# Side-chain swaps in a minibinder against a tail completion protein

The binder covered a surface of the tail completion protein made of strands and loops, where exposed aromatic, aliphatic and proline side chains lay among arginines and lysines. All structures and changes in binding described here were computed, and none was measured.

Target sequence: MTALSPPSFTTGLWAQQDAAQMVRDLLRKNADDPKMIVAHMPDKWHRGKPAVIVVESDGVSRTSRGFTKEIVRIRVQAKDGPAARKLITLVDAFLTTPSPQRFNIAIRPATGIIAGPDSRIGGWYASATYTVVSNRKVI

Starting binder, with 67 residues and three helices: MEELKEKLMKEIEELKKEVSEEDDEDNEDVKEMLEEMKASLKLSKDEKDVKRMYDSFKIFKKAYKNQ

The predicted pose of the binder on its target:
């Protein structure tokens, strides 16, 4: 089986960046436990398992030939309300405090924090969304 | 390092002025990025970080000109 080669249409193609991955990378780089930051809710998570921070894209809200604005959702799942609230508050503080690590990325709150019990899988969730602006890069 | 930081800040301000003179709604995201760049640059204390920021700014400027 031959590996898939990238298209070779023209040089100078400008690709959008993966904002959810950029946010995951920023969080992982600065977290005591990077493994808790994940791309999808783990299968079979339940209240007895360690808390997770799920970072996903809710889609691109605006794009141009040079830039994209993408909605990134943070969801914390934890054993109880105080644990969920504490984690989402720390994530929000990290994402909204200026830092040299975010020179070429603009992250702004989109929705505020919402939280509640999770009747489907147990425990508590807390969620917030952010707009993430980044420039396209030549590939 | 102080000279490089001042040079980059000046170039960011110059691009911000150019962007502000164009009355284009697509430029609001560019303005947000430039403000973030200024804030990040002011917080930087390491010459390697400032050099990396300068390289990143050049790529950003190319992206703006691509519009």
């Amino acid at each position: 089986m031959t590996a898939l080669s990238p298209p070779s249409f023209t040089t100078g193609l400008w690709a959008q960046q993966d904002a959810a991955q950029m946010v995951r990378d920023l969080l992982r780089k600065n977290a005591d436990d990077p493994k808790m930051i994940v791309a999808h809710m783990p299968d079979k998570w339940h209240r007895g398992k360690p808390a997770v921070i799920v970072v996903e894209s809710d889609g691109v809200s605006r794009t141009s030939r040079g830039f994209t604005k993408e909605i990134v959702r943070i969801r914390v799942q934890a054993k109880d309300g105080p644990a969920a609230r504490k984690l989402i508050t720390l994530v929000d503080a990290f994402l909204t405090t200026p830092s040299p690590q975010r020179f070429n990325i603009a992250i702004r709150p989109a929705t505020g924090i919402i939280a509640g019990p999770d009747s489907r899988i147990g425990g508590w969730y807390a969620s917030a969304t952010y707009t993430v602006v980044s420039n396209r890069k030549v590939i | 390092m102080e000279e490089l930081k001042e040079k980059l800040m000046k170039e960011i301000e110059e691009l911000k002025k150019e962007v502000s003179e164009e009355d284009d709604e697509d430029n609001e995201d560019v303005k947000e990025m430039l403000e973030e760049m200024k804030a990040s640059l002011k917080l930087s204390k390491d010459e390697k970080d400032v050099k990396r920021m300068y390289d990143s700014f050049k790529i950003f400027k190319k992206a703006y000109k691509n519009q």

Each step modified the template, meaning the best design up to that point. Swapped residues always belonged to the binder.

## Step 1

In p.Met33Ser + p.Tyr64Leu, Met33 of helix 2 had rested on target Asn104, Ile105, Ala106, Val133 and Ser134, and Tyr64 of helix 3 on target Phe67. Computed binding was essentially unaltered, and the template was kept. Ser33 only grazed the target, while Leu64 still met target Phe67. The contacts did not explain why losing so much packing was tolerated.

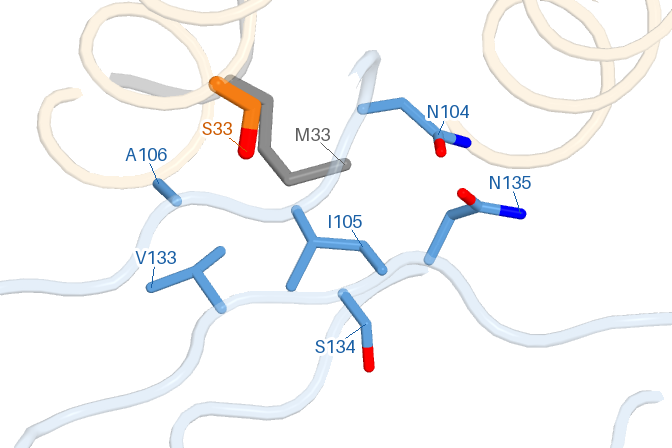
The p.Met33Ser site, with the old side chain gray, the new one orange and target residues, including Asn104, Ala106 and Val133, blue. Each close-up shows one of several predicted models, with close polar atoms joined by dashes; some don't hold up in repeat predictions, and the text doesn't count them.

## Step 2

Before p.Glu32Ser + p.Met53Arg, Glu32 (helix 2) had brushed the target strands, and Met53 (helix 3) had covered target Pro100 and Phe103. Following these swaps, the binder was expected to bind less tightly. Ser32 hydrogen-bonded to target Arg108, and Arg53 kept the packing while bonding to the target Pro100 backbone. Placing a charge against this nonpolar loop may have outweighed the new bonds.

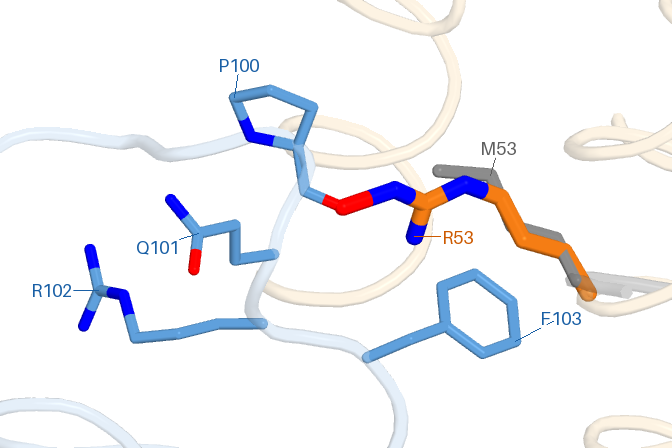
The p.Met53Arg site with target Pro100 and Phe103.

## Step 3

The pair p.Glu36Tyr + p.Met53His replaced the same methionine and helix 2 Glu36, which had touched target Ala106 and formed a salt bridge with target Arg108. Compared with the template, it was predicted to reduce affinity greatly. Both new rings packed against the target, but the salt bridge disappeared, a plausible cost that could not be separated from the effect of His53.

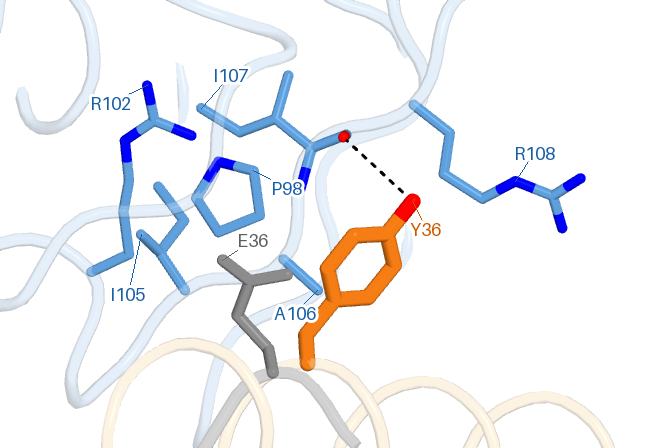
The p.Glu36Tyr site with target Ala106 and Arg108.

## Step 4

In p.Glu28Ala + p.Glu36Ala, that bridging glutamate was shortened along with Glu28, a helix 2 residue without a steady partner. The computation gave weaker binding. Ala28 remained clear of the target, and Ala36 retained only target Ala106. Loss of the bridge was a likely contributor, despite new bridges from binder Glu22 and Asp24 to target Arg65.

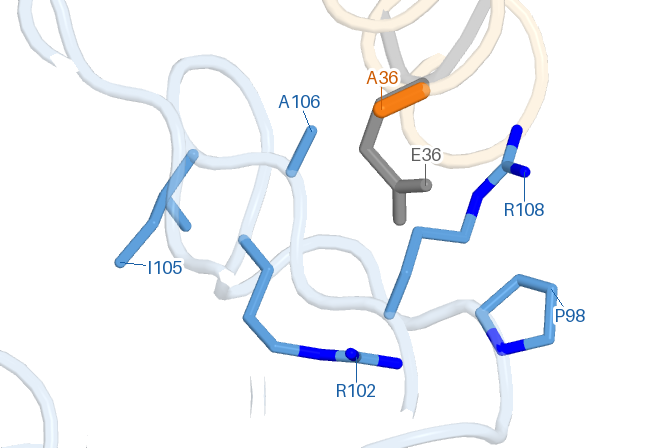
The p.Glu36Ala site with target Ala106 and Arg108.

## Step 5

The pair p.Leu8Glu + p.Glu36Ala combined the same truncation with a swap of helix 1 Leu8, which had leaned on target Phe103. Afterwards, the binder was expected to bind far less tightly. Glu8 made no steady contact, and binder Ile12 also left that ring. A charge in this hydrophobic cluster probably compounded the missing bridge.

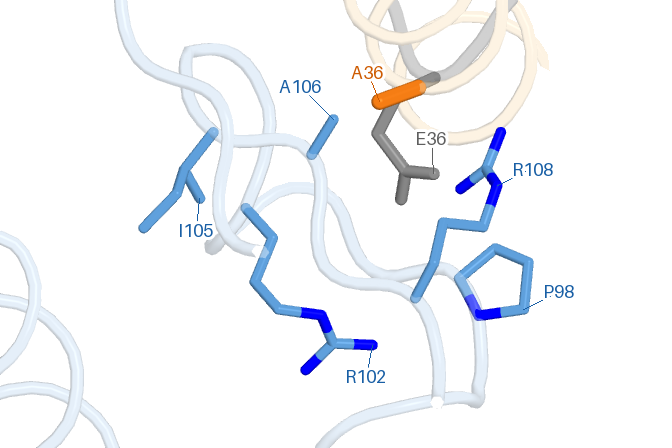
The p.Glu36Ala site with target Arg102, Ala106 and Arg108.

## Step 6

The swap p.Ile59Glu altered a helix 3 residue that had scarcely reached target Trp14 and Asn135. Relative to the template, it was predicted to enhance affinity and was carried forward. Glu59 formed a salt bridge with target Lys137, apparently turning an underused position into a complement for a nearby positive charge.

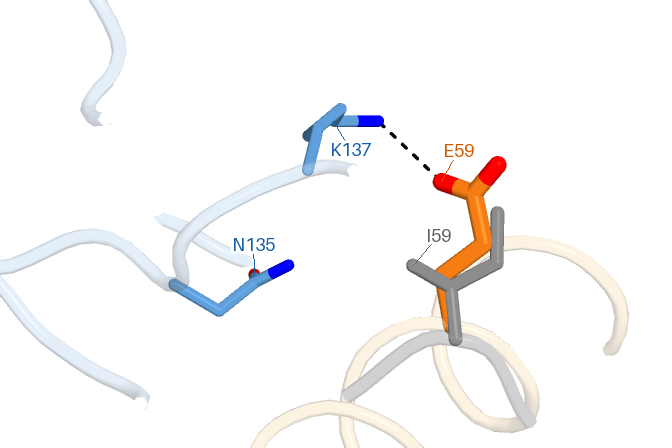
The p.Ile59Glu site with target Asn135 and Lys137.

## Step 7

Before p.Met33Leu + p.Ala63Ile, Met33 had contacted target Phe67, Asn104, Val133 and Ser134, and helix 3 Ala63 had sat against target Gly66, Phe67 and Asn135. Much weaker binding was computed. Neither replacement reached target Phe67, and binder Phe60 lost it too. The branched Ile63, now on target Trp14, Gly66 and Val138, may have disturbed a close fit, although neither swap was isolated.

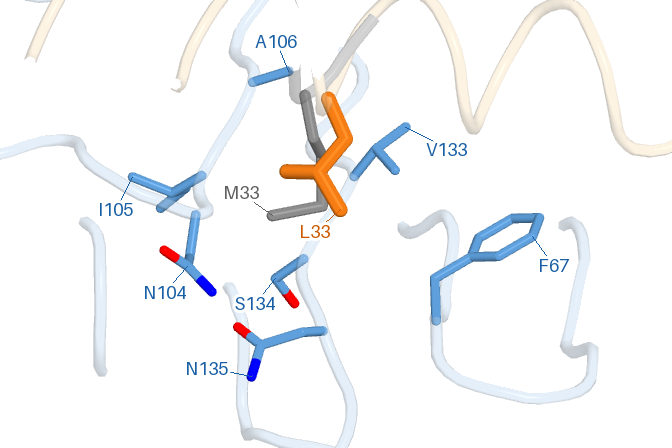
The p.Met33Leu site with target Phe67, Asn104 and Val133.

## Step 8

In p.Asp26Asn + p.Met37Gln, both on helix 2, Asp26 had lacked a steady contact and Met37 had lain on target Phe103 and Asn104. Following the swaps, the binder was expected to bind more tightly, and it became the template. Gln37 stayed on the ring and hydrogen-bonded to target Asn104, while Asn26 skimmed target Arg62 and Ser64. Binder Ser40 and Ser56 also gained hydrogen bonds, suggesting a better polar match to the target loop.

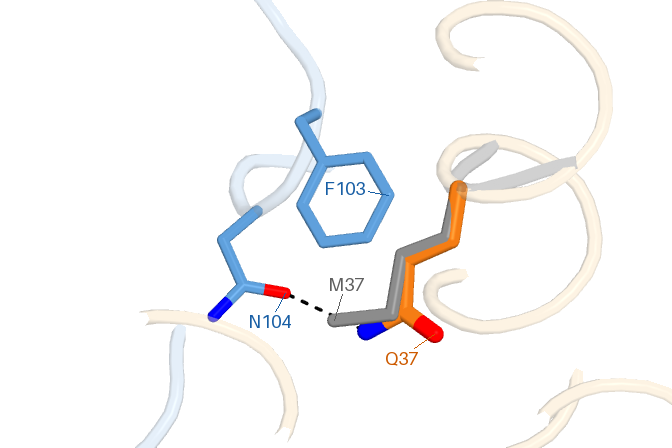
The p.Met37Gln site with target Phe103 and Asn104.

## Step 9

The helix 2 pair p.Leu41Ile + p.Leu43Asn replaced Leu41, marginally touching target Phe103, and Leu43, which had spanned target Pro98, Ser99 and Pro100. Against the template, it was predicted to reduce affinity. Ile41 engaged the ring, but Asn43 offered only a hydrogen bond to the target Pro98 backbone, probably a poor exchange for nonpolar cover over the prolines.

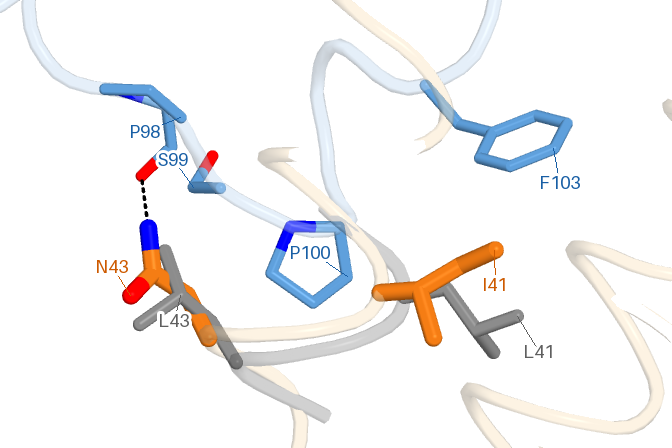
The p.Leu41Ile + p.Leu43Asn sites with target Pro98, Pro100 and Phe103.

## Step 10

Before p.Leu8Phe + p.Glu32Arg, Leu8 had touched target Phe103, and Glu32 had by now formed a salt bridge with target Lys69. Computed binding was far weaker. Phe8 kept its partner, but Arg32 sat close to target Lys69 and Arg108, and binder Glu36 lost its bridge. Charge repulsion was a likely cause, despite a new hydrogen bond to target Thr131.

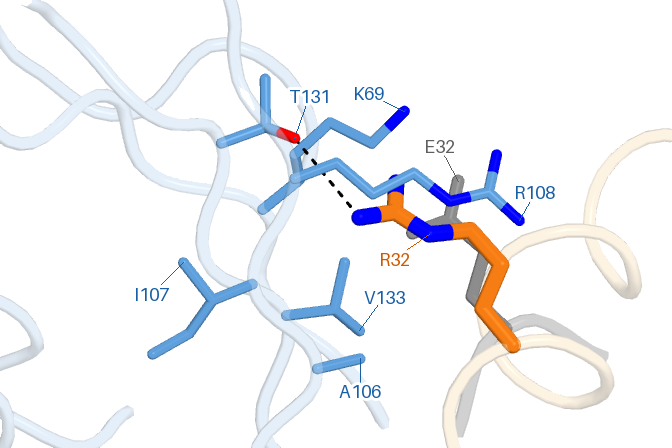
The p.Glu32Arg site with target Lys69, Arg108 and Thr131.

## Step 11

The swap p.Val30Leu enlarged a helix 2 residue resting on target Phe67. After it, the binder was expected to hold the target less tightly. Leu30 still met the ring, but other contacts lapsed, including the bridge from binder Glu32 to target Lys69. The extra bulk may have shifted the helix.

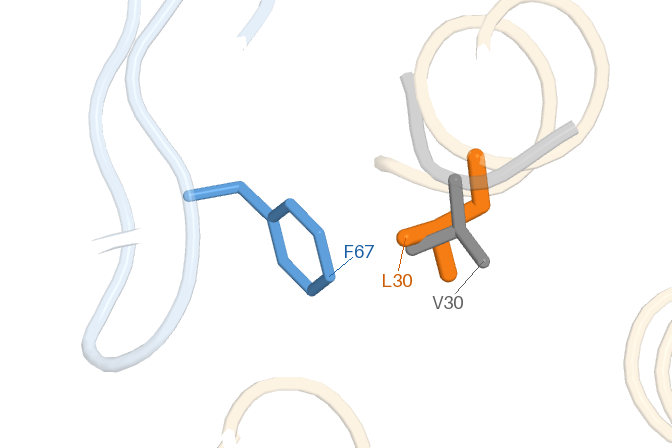
The p.Val30Leu site with target Phe67.

## Step 12

In p.Lys16Tyr + p.Asp49Glu, neither Lys16 (helix 1) nor Asp49 (helix 3) had steadily touched the target. The pair was predicted to improve affinity over the template and was retained. Tyr16 stayed off the interface, whereas the longer Glu49 reached target Pro100, as did binder Ser44, and binder Glu35 bridged to target Arg108. These additions may have helped, but neither swap could be credited alone.

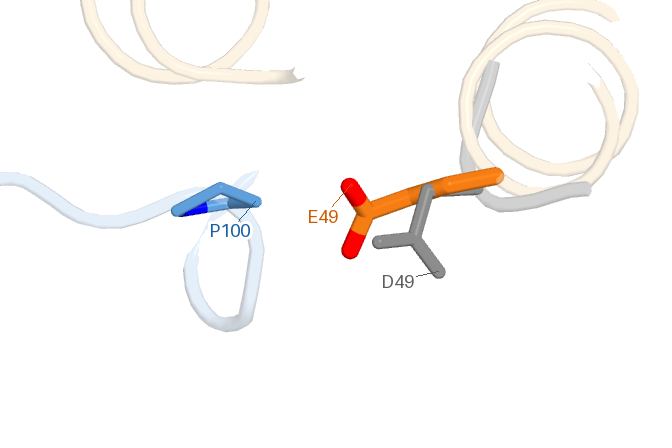
The p.Asp49Glu site with target Pro100.

## Step 13

Before p.Ser40Ile + p.Phe57Met, Ser40 (helix 2) had hydrogen-bonded to the target Ser99 backbone, and both it and Phe57 (helix 3) had contacted target Phe103. Weaker binding was computed. Ile40 spread across the loop without that bond, and Met57 left the ring. Added bulk apparently did not replace these specific interactions.

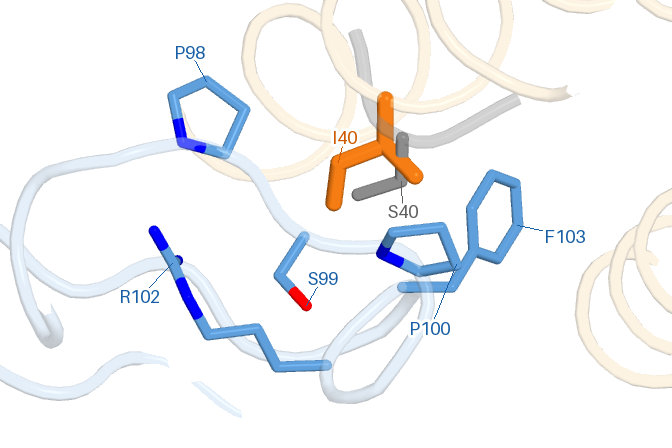
The p.Ser40Ile site with target Ser99, Pro100 and Phe103.

## Step 14

The pair p.Glu49His + p.Glu59Ala removed glutamates contacting target Pro100 and Lys137, respectively. Following it, the binder was expected to bind less tightly. His49 kept the proline contact and added a bond to its backbone, while Ala59 lost the salt bridge. Step 6 made that loss the likelier explanation.

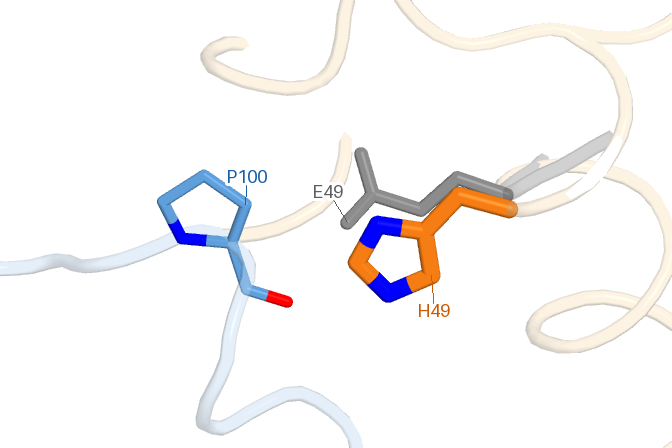
The p.Glu49His site with target Pro100.

## Step 15

In p.Glu36Asp + p.Phe60Glu, Glu36 had most recently bridged to target Arg102, and helix 3 Phe60 had covered target Phe67 and Asn135. Compared with the template, the pair was predicted to lower affinity. Asp36 switched to target Arg108, and binder Glu32 and Glu35 lost their bridges. Glu60 kept its neighbours, but a carboxylate probably suited the target ring poorly.

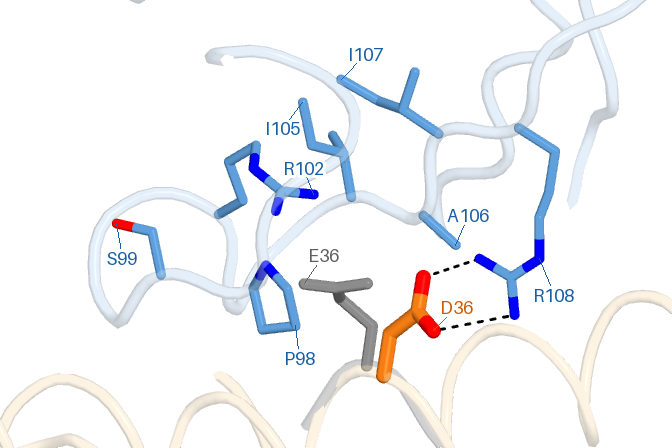
The p.Glu36Asp site with target Arg102, Ala106 and Arg108.

## Step 16

Before p.Glu35Asp + p.Glu49Gln, helix 2 Glu35 had bridged to target Arg108 and Glu49 had touched target Pro100. Computed binding was about the same, and the template stood. Both replacements only grazed their partners, suggesting that these contacts mattered little and leaving the gain in step 12 without a clear explanation.

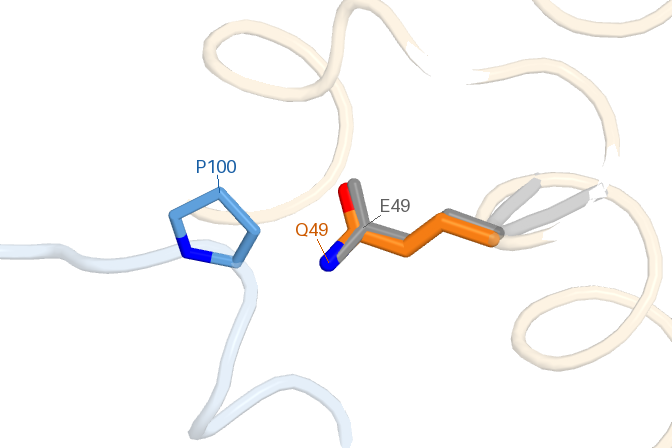
The p.Glu49Gln site with target Pro100.

## The resulting design

The overall best carried p.Lys16Tyr + p.Asp26Asn + p.Met37Gln + p.Asp49Glu + p.Ile59Glu. It was predicted to bind far better than the starting binder, with a confidently modelled interface.

Final sequence: MEELKEKLMKEIEELYKEVSEEDDENNEDVKEMLEEQKASLKLSKDEKEVKRMYDSFKEFKKAYKNQ

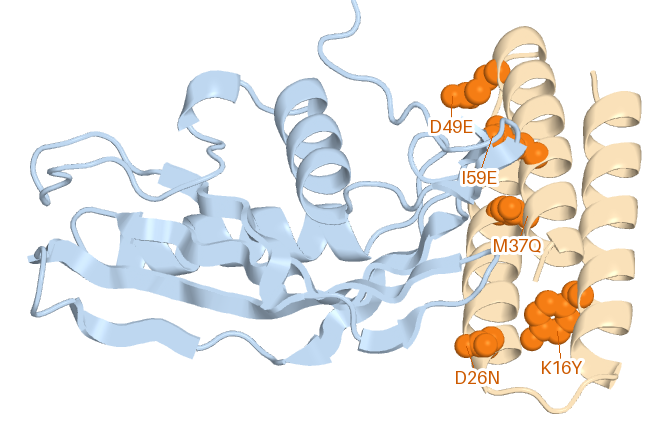
The final complex, with the target pale blue, the binder pale orange and side chains differing from the start as orange spheres.

## What the predictions favored

The predictions favored hydrophobic cover for the target's exposed rings. Binder Leu8, Ile12, Met53 and Phe57 surrounded target Phe103, binder Leu43 covered the neighbouring prolines, and binder Val30, Phe60 and Ala63 met target Phe67. Small side chains appeared preferable at binder positions 30, 40 and 63, and neutral polar ones fitted at 37 and 40, although only position 30 was tested alone.

Around this packing, the predictions favored acids facing basic residues, most clearly binder Glu59 opposite target Lys137, and probably binder Glu32 and Glu36 near target Lys69, Arg102 and Arg108. Binder positions 35, 49 and 64 seemed more permissive. The changes to avoid, inferred mostly from paired swaps, were removing those favored acids, adding positive charge beside the basic patch, putting charges into the hydrophobic clusters and enlarging closely fitted residues.